# A helical minibinder against a MarR family regulator

This site posed a problem of mixed chemistry. Along one target helix, small alanines and a threonine lay among arginine, histidine, glutamine and tyrosine, with more charged residues nearby. A binder had to cover the nonpolar patches while accommodating their polar neighbours.

The target was a MarR family transcriptional regulator from Paenibacillaceae: METKEIVFRQLTAVIASAHQLHYEMLKDVPLDDLTPLQYEIMEFLWVKQPQTLSQISECKGISMPNTSREIKRLSELGFCQKLEDREDRRKQHIHLTELGEKRMSAVFDHMREHFYRRIRGIPEDKLGEVSAAMALLESTILRV

The starting design was a 68-residue minibinder: PMSPRYRFYLRQLRQLIAFARELRREIEEARRRGEPDRRARRSLGYTLSLIGIWAEFAREELERIRRQ

Co-folded model of the target and the binder:
């Protein structure tokens, strides 16, 4: 089997495991007031804000009309808002409100606590190896 | 016959099947309570797709082993 195929199958396994871990980290967090897509947008903003509608659309693979609709709905819920760029009023950047940031901060604190429990007992030198592997992945097959 | 590669594929399958079963239990509980099950259903659909892919990897490797 070629190395390219081996790495592809390993990446597929990592993606599957990461999906399950992410689902489990969120299982007990009350998210029923958000659609899955709305949650994904809020999580993206928490990590990457500020963003334009175009950037959200491209990054999440959501059409511009659907992105605009979900941002409007999230704004109506009080979780995000548009701010005009001081130099170009046609550039509107989306960011979380204080309510949105408080919501996502609590979600990420819960995820962090779950993660810390999972890695309990892993020696520091092993965590260093994991960190180096993550950096390698980010600089090669995961670069954007 | 258990190559290291075949063991890896079977381990992935077992993990995915166990997770799919847990997701089905969550969906059944949510339906009994009249609660939303959208996240669990989306995850189940994705997990079932992965089971199909890894079953194909395992079958392919088993055929390779049997030809030796």
């Amino acid at each position: 089997m070629e190395t390219k195929e081996i790495v592809f199958r390993q990446l597929t396994a990592v993606i599957a495991s990461a999906h399950q871990l992410h689902y489990e980290m969120l299982k007990d967090v009350p998210l029923d007031d958000l659609t899955p897509l709305q949650y994904e947008i809020m999580e993206f903003l928490w990590v990457k804000q500020p963003q334009t509608l175009s950037q959200i659309s491209e990054c999440k693979g959501i059409s511009m009309p659907n992105t605009s609709r979900e941002i409007k709905r999230l704004s109506e819920l009080g979780f995000c808002q548009k701010l005009e760029d001081r130099e170009d009023r046609r550039k509107q950047h989306i960011h979380l409100t204080e309510l949105g940031e408080k919501r996502m901060s609590a979600v990420f604190d819960h995820m962090r606590e779950h993660f810390y429990r999972r890695i309990r007992g892993i020696p520091e030198d092993k965590l260093g190896e994991v960190s180096a592997a993550m950096a390698l992945l980010e600089s090669t097959i995961l670069r954007v | 016959p258990m190559s290291p590669r075949y063991r890896f594929y079977l381990r992935q399958l077992r993990q995915l099947i166990a997770f799919a079963r847990e997701l089905r239990r969550e969906i059944e509980e949510a339906r009994r309570r009249g609660e939303p099950d959208r996240r669990a259903r989306r995850s189940l659909g994705y997990t079932l797709s992965l089971i199909g892919i890894w079953a194909e990897f395992a079958r392919e490797e088993l055929e390779r082993i049997r030809r030796q």

All structures and binding outcomes here came from computational prediction, and none was measured in an experiment. Each trial was compared with the reference, the leading design at that point, which changed only where stated.

## The binder's second helix

Trial 1 changed Ser43 to His and Phe57 to Tyr, and was inferior by the score. His43 kept contact with target Tyr23 but lost the serine's hydrogen bond to target His19, a possible cause. Tyr57 lay against target Arg9 as the phenylalanine had.

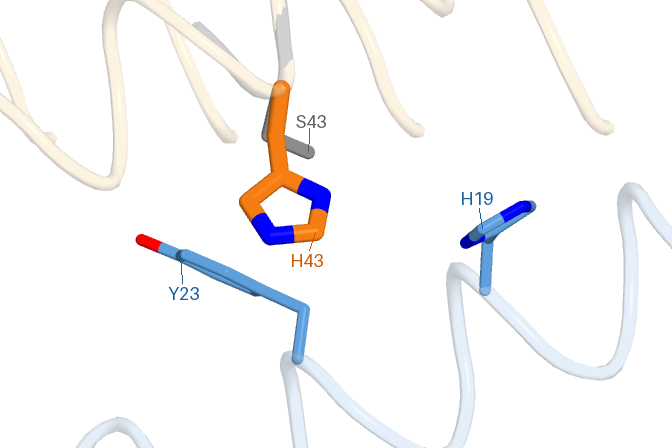
Ser43 to His beside target His19 and Tyr23, with the old side chain gray, the new one orange and target residues blue. In every panel, a dashed line is a polar contact in that particular model; the text goes by what most predictions agree on, which may be fewer bonds.

In trial 2, Arg42 to Lys and Phe57 to Trp were expected to enhance affinity, and both entered the reference. Lys42 kept the salt bridge to target Glu40 while giving up contact with target Pro36. Trp57 reached beyond target Arg9 to Phe8 and Thr12. Its broader ring plausibly covered more surface, although neither mutation was tested alone.

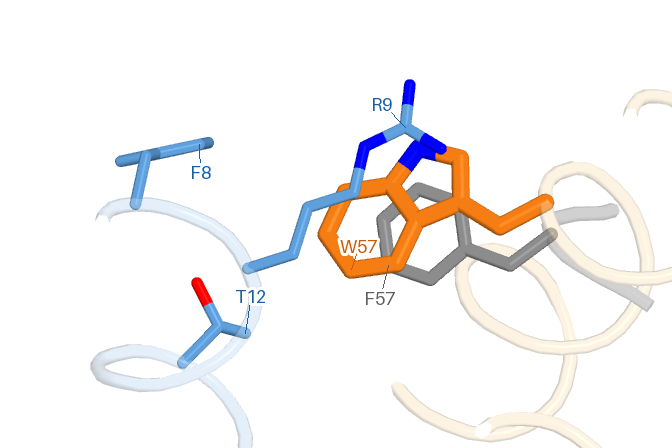
Phe57 to Trp with target Phe8, Arg9 and Thr12.

## The binder's first helix and loop

Trial 3, Leu16 to Glu with Arg39 to Glu, was far inferior by the score, and the complex could not be modelled reliably. Leu16 had only grazed target Ala16, while Arg39, in the loop, had rested against target Tyr23. A carboxylate may have been poorly tolerated beside either surface.

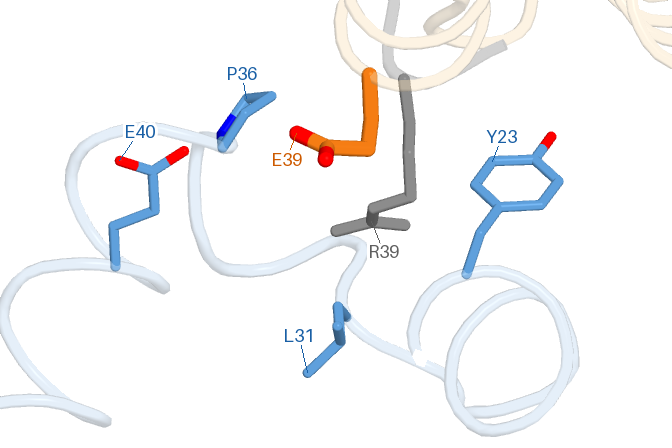
Arg39 to Glu with target Tyr23, Leu31, Pro36 and Glu40.

Arg5 to Lys and Glu22 to Lys, in trial 4, left predicted affinity about unchanged. Lys5 largely withdrew from target Met1. Lys22 turned an unfavorable approach to target Glu24 into a salt bridge, but sat near target Lys27. With opposite charges side by side on the target, the reversal may simply have exchanged one repulsion for another.

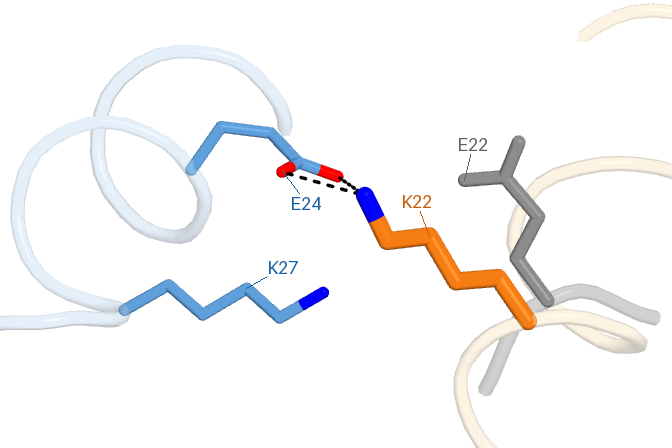
Glu22 to Lys with target Glu24 and Lys27.

Trial 5 combined Gln12 to Pro with Phe19 to Val and was expected to reduce affinity greatly. The binder's placement became uncertain. Gln12 had contacted target Ala13, and Phe19 had covered target Gln20 and Tyr23. Proline tends to break helices and valine lacks the ring's reach, so either could have been responsible.

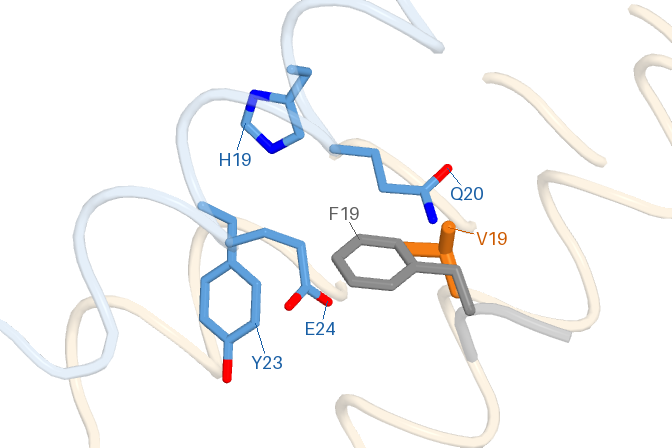
Phe19 to Val with target His19, Gln20, Tyr23 and Glu24.

With Phe19 to Gln and Trp57 to Leu, trial 6 was far inferior by the score and gave no dependable binding geometry. It removed two well-separated aromatic contacts, one over target Gln20 and Tyr23, the other over target Phe8, Arg9 and Thr12. Lost coverage was a likely explanation.

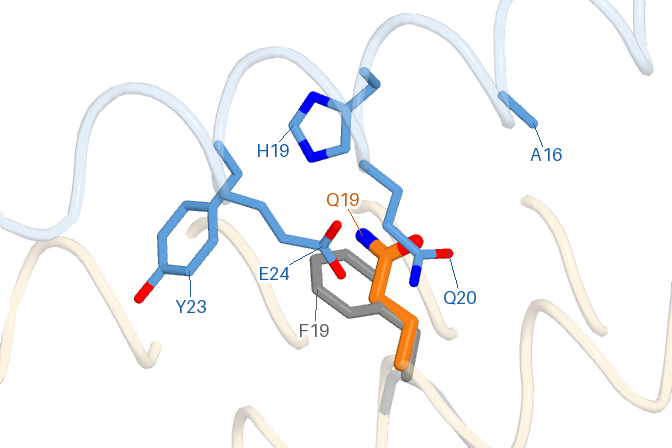
Phe19 to Gln, overlaid on the earlier pose, with target Ala16, His19, Gln20, Tyr23 and Glu24.

Trial 7 made Phe8 to Leu, Tyr9 to Arg and Phe19 to Gln, and a large reduction in affinity was expected. Again the model was uncertain. Besides the ring at 19, the binder lost Phe8, which had met target Gln10 and Ala13, and Tyr9, which had hydrogen-bonded to target Arg9. The new arginine may also have repelled that residue.

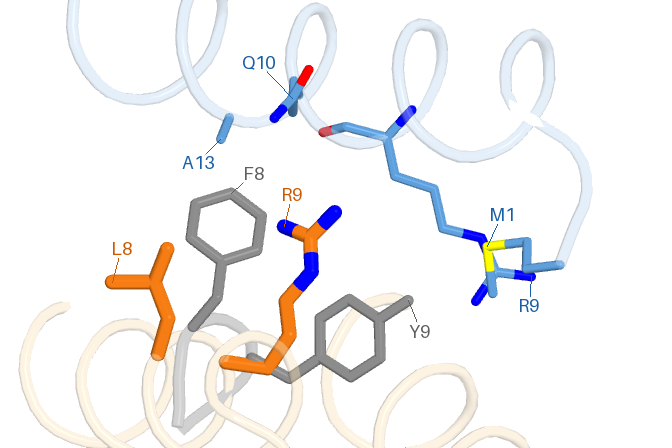
Tyr9 to Arg and Phe8 to Leu, overlaid on the earlier pose, with target Met1, Arg9, Gln10 and Ala13.

## The central face and the target's Tyr23 region

Trial 8 changed Tyr46 to Phe and Trp54 to Phe, proved superior by the score, and became the reference. On the second helix, Phe46 retained target His19 and added Ile15, while Phe54 preserved the contacts with target Thr12 and Ala13. Binder Arg39 also gained a hydrogen bond to the backbone of target Tyr23. Smaller, wholly nonpolar rings may have seated this face more closely.

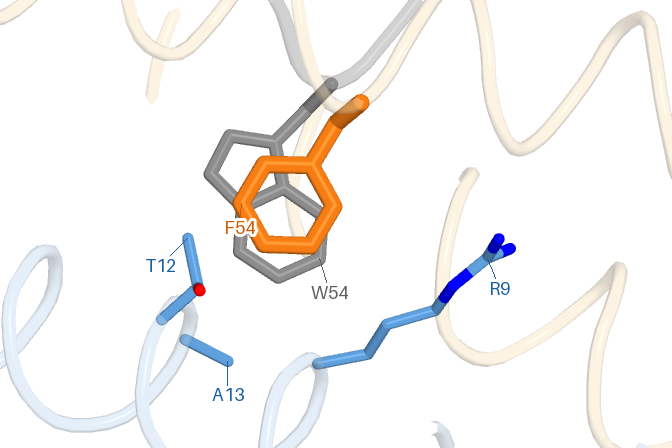
Trp54 to Phe with target Arg9, Thr12 and Ala13.

Gln12 to Glu, Arg39 to Phe and Leu50 to Met were expected to enhance affinity in trial 9, and all three were carried forward. Glu12 and Met50 kept their contacts with target Ala13 and Ala16, respectively. Phe39 gave up the arginine's backbone hydrogen bond and settled among target Tyr23, Leu31, Pro36 and Tyr39, a hydrophobic cluster suited to a ring. Binder Arg38 gained hydrogen bonds to the target backbone at Leu26, Lys27 and Val29, though Phe46 left target Ile15. The rearranged loop contacts were a plausible, unproven source of the gain.

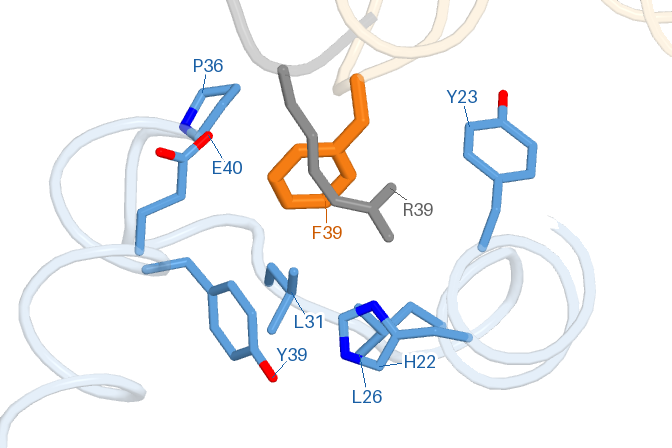
Arg39 to Phe with target His22, Tyr23, Leu26, Leu31, Pro36, Tyr39 and Glu40.

## Around the target's Gln20, Lys27 and Glu40

Trial 10, Arg5 to Ile with Lys42 to Asn, was far inferior by the score, with no trustworthy model of the complex. Arg5 had touched target Met1, and Lys42 had paired with target Glu40. Short, neutral asparagine could not supply that salt bridge, which may have mattered.

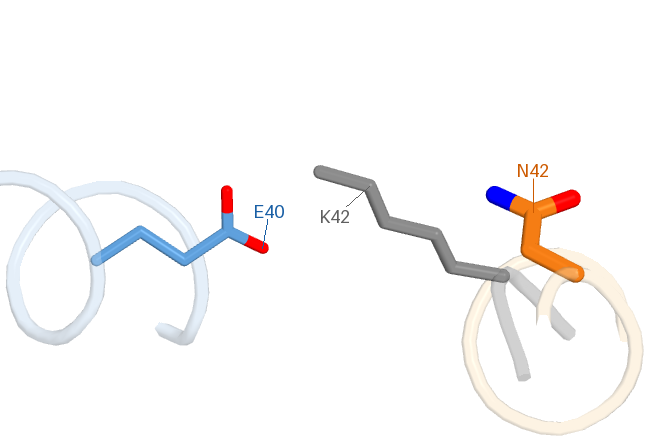
Lys42 to Asn, overlaid on the earlier pose, with target Glu40.

In trial 11, Phe19 to Arg, Glu26 to Arg and Ala40 to Val were expected to reduce affinity sharply. How the binder sat was left unresolved. Glu26 had hydrogen-bonded to target Tyr23 and paired with target Lys27, where arginine would bring a like charge. The ring at 19 was also gone, and valine added bulk where Ala40 had skimmed target Tyr23.

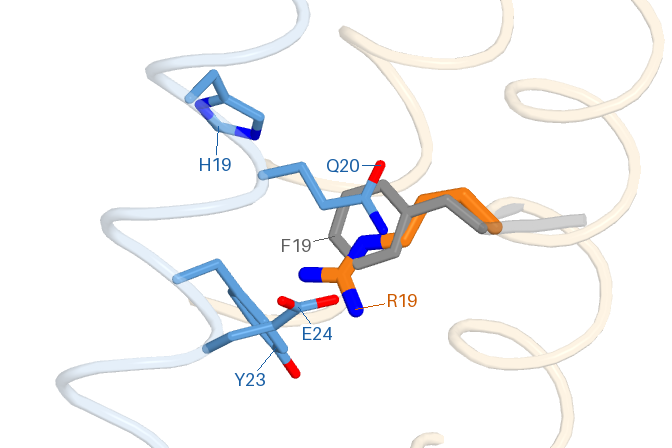
Phe19 to Arg, overlaid on the earlier pose, with target His19, Gln20, Tyr23 and Glu24.

Trial 12 introduced Phe8 to Tyr, Phe19 to Tyr and Glu22 to Gln, and was inferior by the score. Tyr8 only brushed target Ala13. Tyr19 and Gln22 both hydrogen-bonded to target Glu24, but Gln22 lacked the glutamate's salt bridge to target Lys27, and binder residues 19 and 26 no longer pressed against target Tyr23. The new hydrogen bonds apparently did not repay these losses.

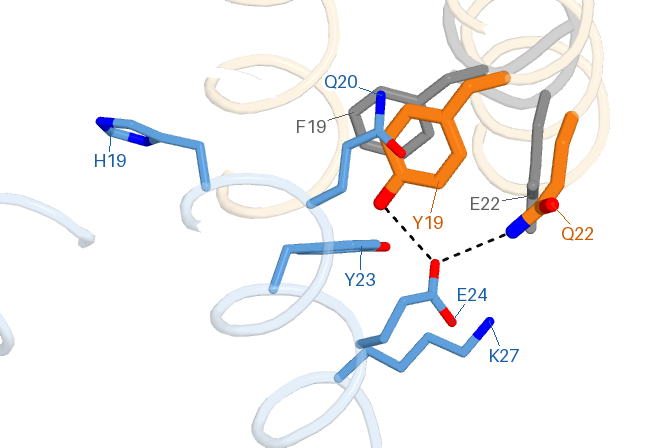
Phe19 to Tyr and Glu22 to Gln with target His19, Gln20, Tyr23, Glu24 and Lys27.

A large drop in affinity was expected for trial 13: Glu12 to Gln, Phe19 to Leu and Glu26 to Arg. Leu19 still met target Gln20 and Tyr23, but Gln12 loosened from target Ala13. Arg26 lost the glutamate's bonds to target Tyr23 and Lys27, and binder Gln15 lost its hydrogen bond to target Gln20. Although binder Glu22 took up contact with target Tyr23, the disrupted polar network was a possible cause.

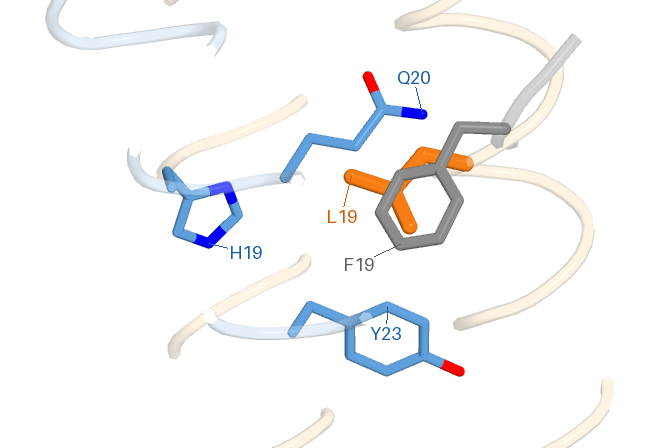
Phe19 to Leu with target His19, Gln20 and Tyr23.

Gln15 to Glu, Leu23 to Val and Lys42 to Leu made trial 14 far inferior by the score. No reliable arrangement emerged. The original residues had hydrogen-bonded to target Gln20, leaned on target Tyr23 and paired with target Glu40, respectively. As in trial 10, losing the positive charge at 42 was one suspect.

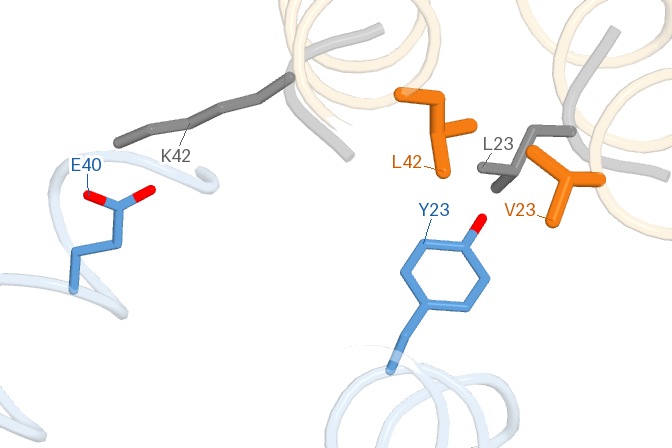
Lys42 to Leu and Leu23 to Val, overlaid on the earlier pose, with target Tyr23 and Glu40.

## The ends of the interface

Trial 15 changed Glu12 to Tyr and Glu60 to His and was expected to reduce affinity. Tyr12 still lay against target Ala13. His60 lost the salt bridge to target Arg9, and binder Trp57 slipped off target Phe8, suggesting a looser fit at this end.

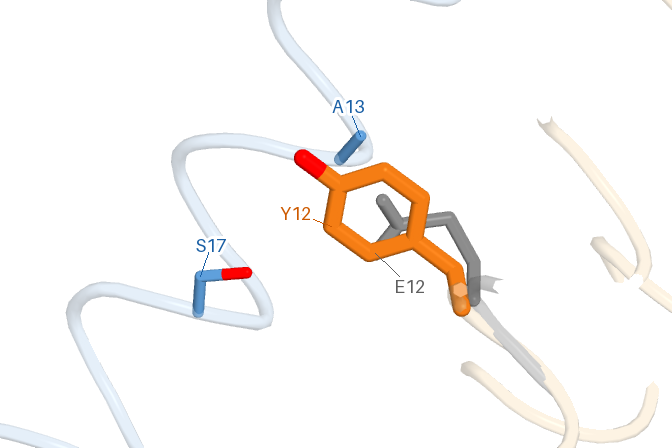
Glu12 to Tyr with target Ala13 and Ser17.

Trial 16, Gln15 to Met with Phe39 to Val, was inferior by the score. Met15 could not maintain the hydrogen bond to target Gln20. Val39 reached only target Tyr23, leaving Leu31, Pro36 and Tyr39 behind, and was probably too small for the cluster. Binder Arg38 exchanged some backbone bonds for a salt bridge to target Glu40.

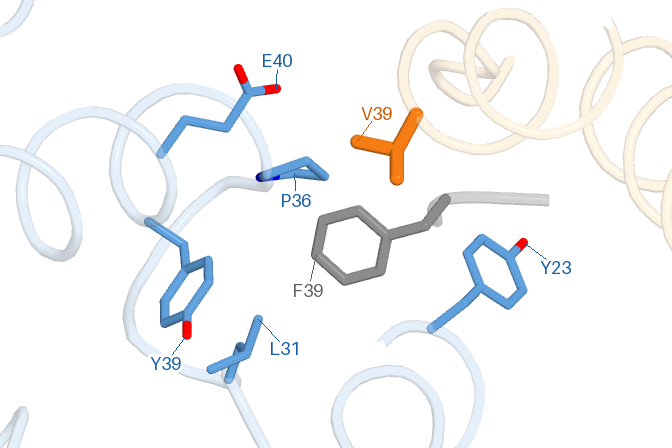
Phe39 to Val with target Tyr23, Leu31, Pro36, Tyr39 and Glu40.

Asp37 to Ser, Arg38 to Ser and Glu60 to Asp gave about the same score as the reference in trial 17. Ser37 made no lasting target contact, and Ser38 touched target Pro36 in place of the arginine's backbone bonds. Binder Phe39 shifted from target Tyr23 to Thr35, and Asp60 lost the salt bridge to target Arg9. The contacts did not explain this tolerance, but neither Arg38 nor Glu60 appeared essential.

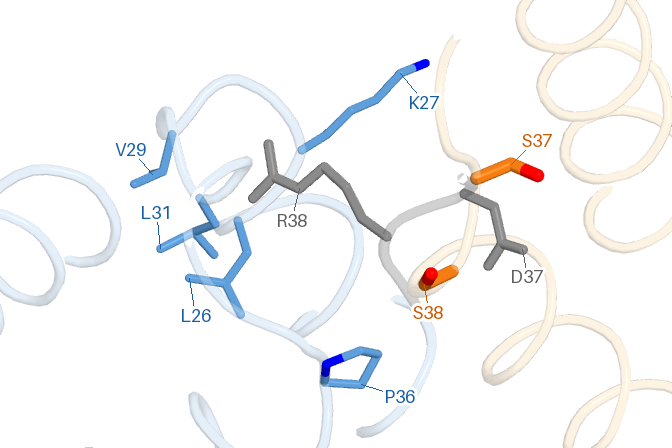
Arg38 to Ser and Asp37 to Ser with target Leu26, Lys27, Val29, Leu31 and Pro36.

## The whole interface

The best design came from trial 9 and carried the mutations of trials 2, 8 and 9. It was far superior to the start by the score, with a confidently predicted interface.

Final sequence: PMSPRYRFYLRELRQLIAFARELRREIEEARRRGEPDRFARKSLGFTLSMIGIFAEWAREELERIRRQ

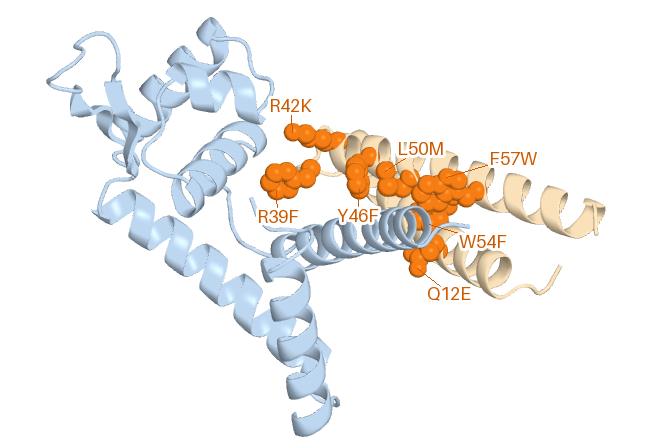
The final complex, with the target pale blue, the binder pale orange and side chains that differ from the start as orange spheres.

Because mutations always came in groups, preferences at single positions remained inferences. The predictions favored a largely aromatic binder face: Trp57 over target Phe8, Arg9 and Thr12, Phe54 over target Thr12 and Ala13, and Phe46 and Met50 over target Ala16, with Phe46 also covering His19. They favored binder Phe39 in the target's Tyr23, Leu31, Pro36 and Tyr39 cluster, and binder Phe19 against target Gln20 and Tyr23. Every variant that replaced Phe19 fared worse.

Around these rings, the predictions favored a positive residue at binder position 42 for target Glu40, an acidic one at 26 for target Tyr23 and Lys27, and hydrogen bonds from binder Tyr9, Gln15 and Ser43 to target Arg9, Gln20 and His19, respectively. Binder positions 22, 37, 38 and 60 seemed more forgiving. The changes to avoid were proline within the first helix, small side chains at 19 or 39, a neutral residue at 42, arginine at 26, and new polar bonds made at the expense of covering target Tyr23.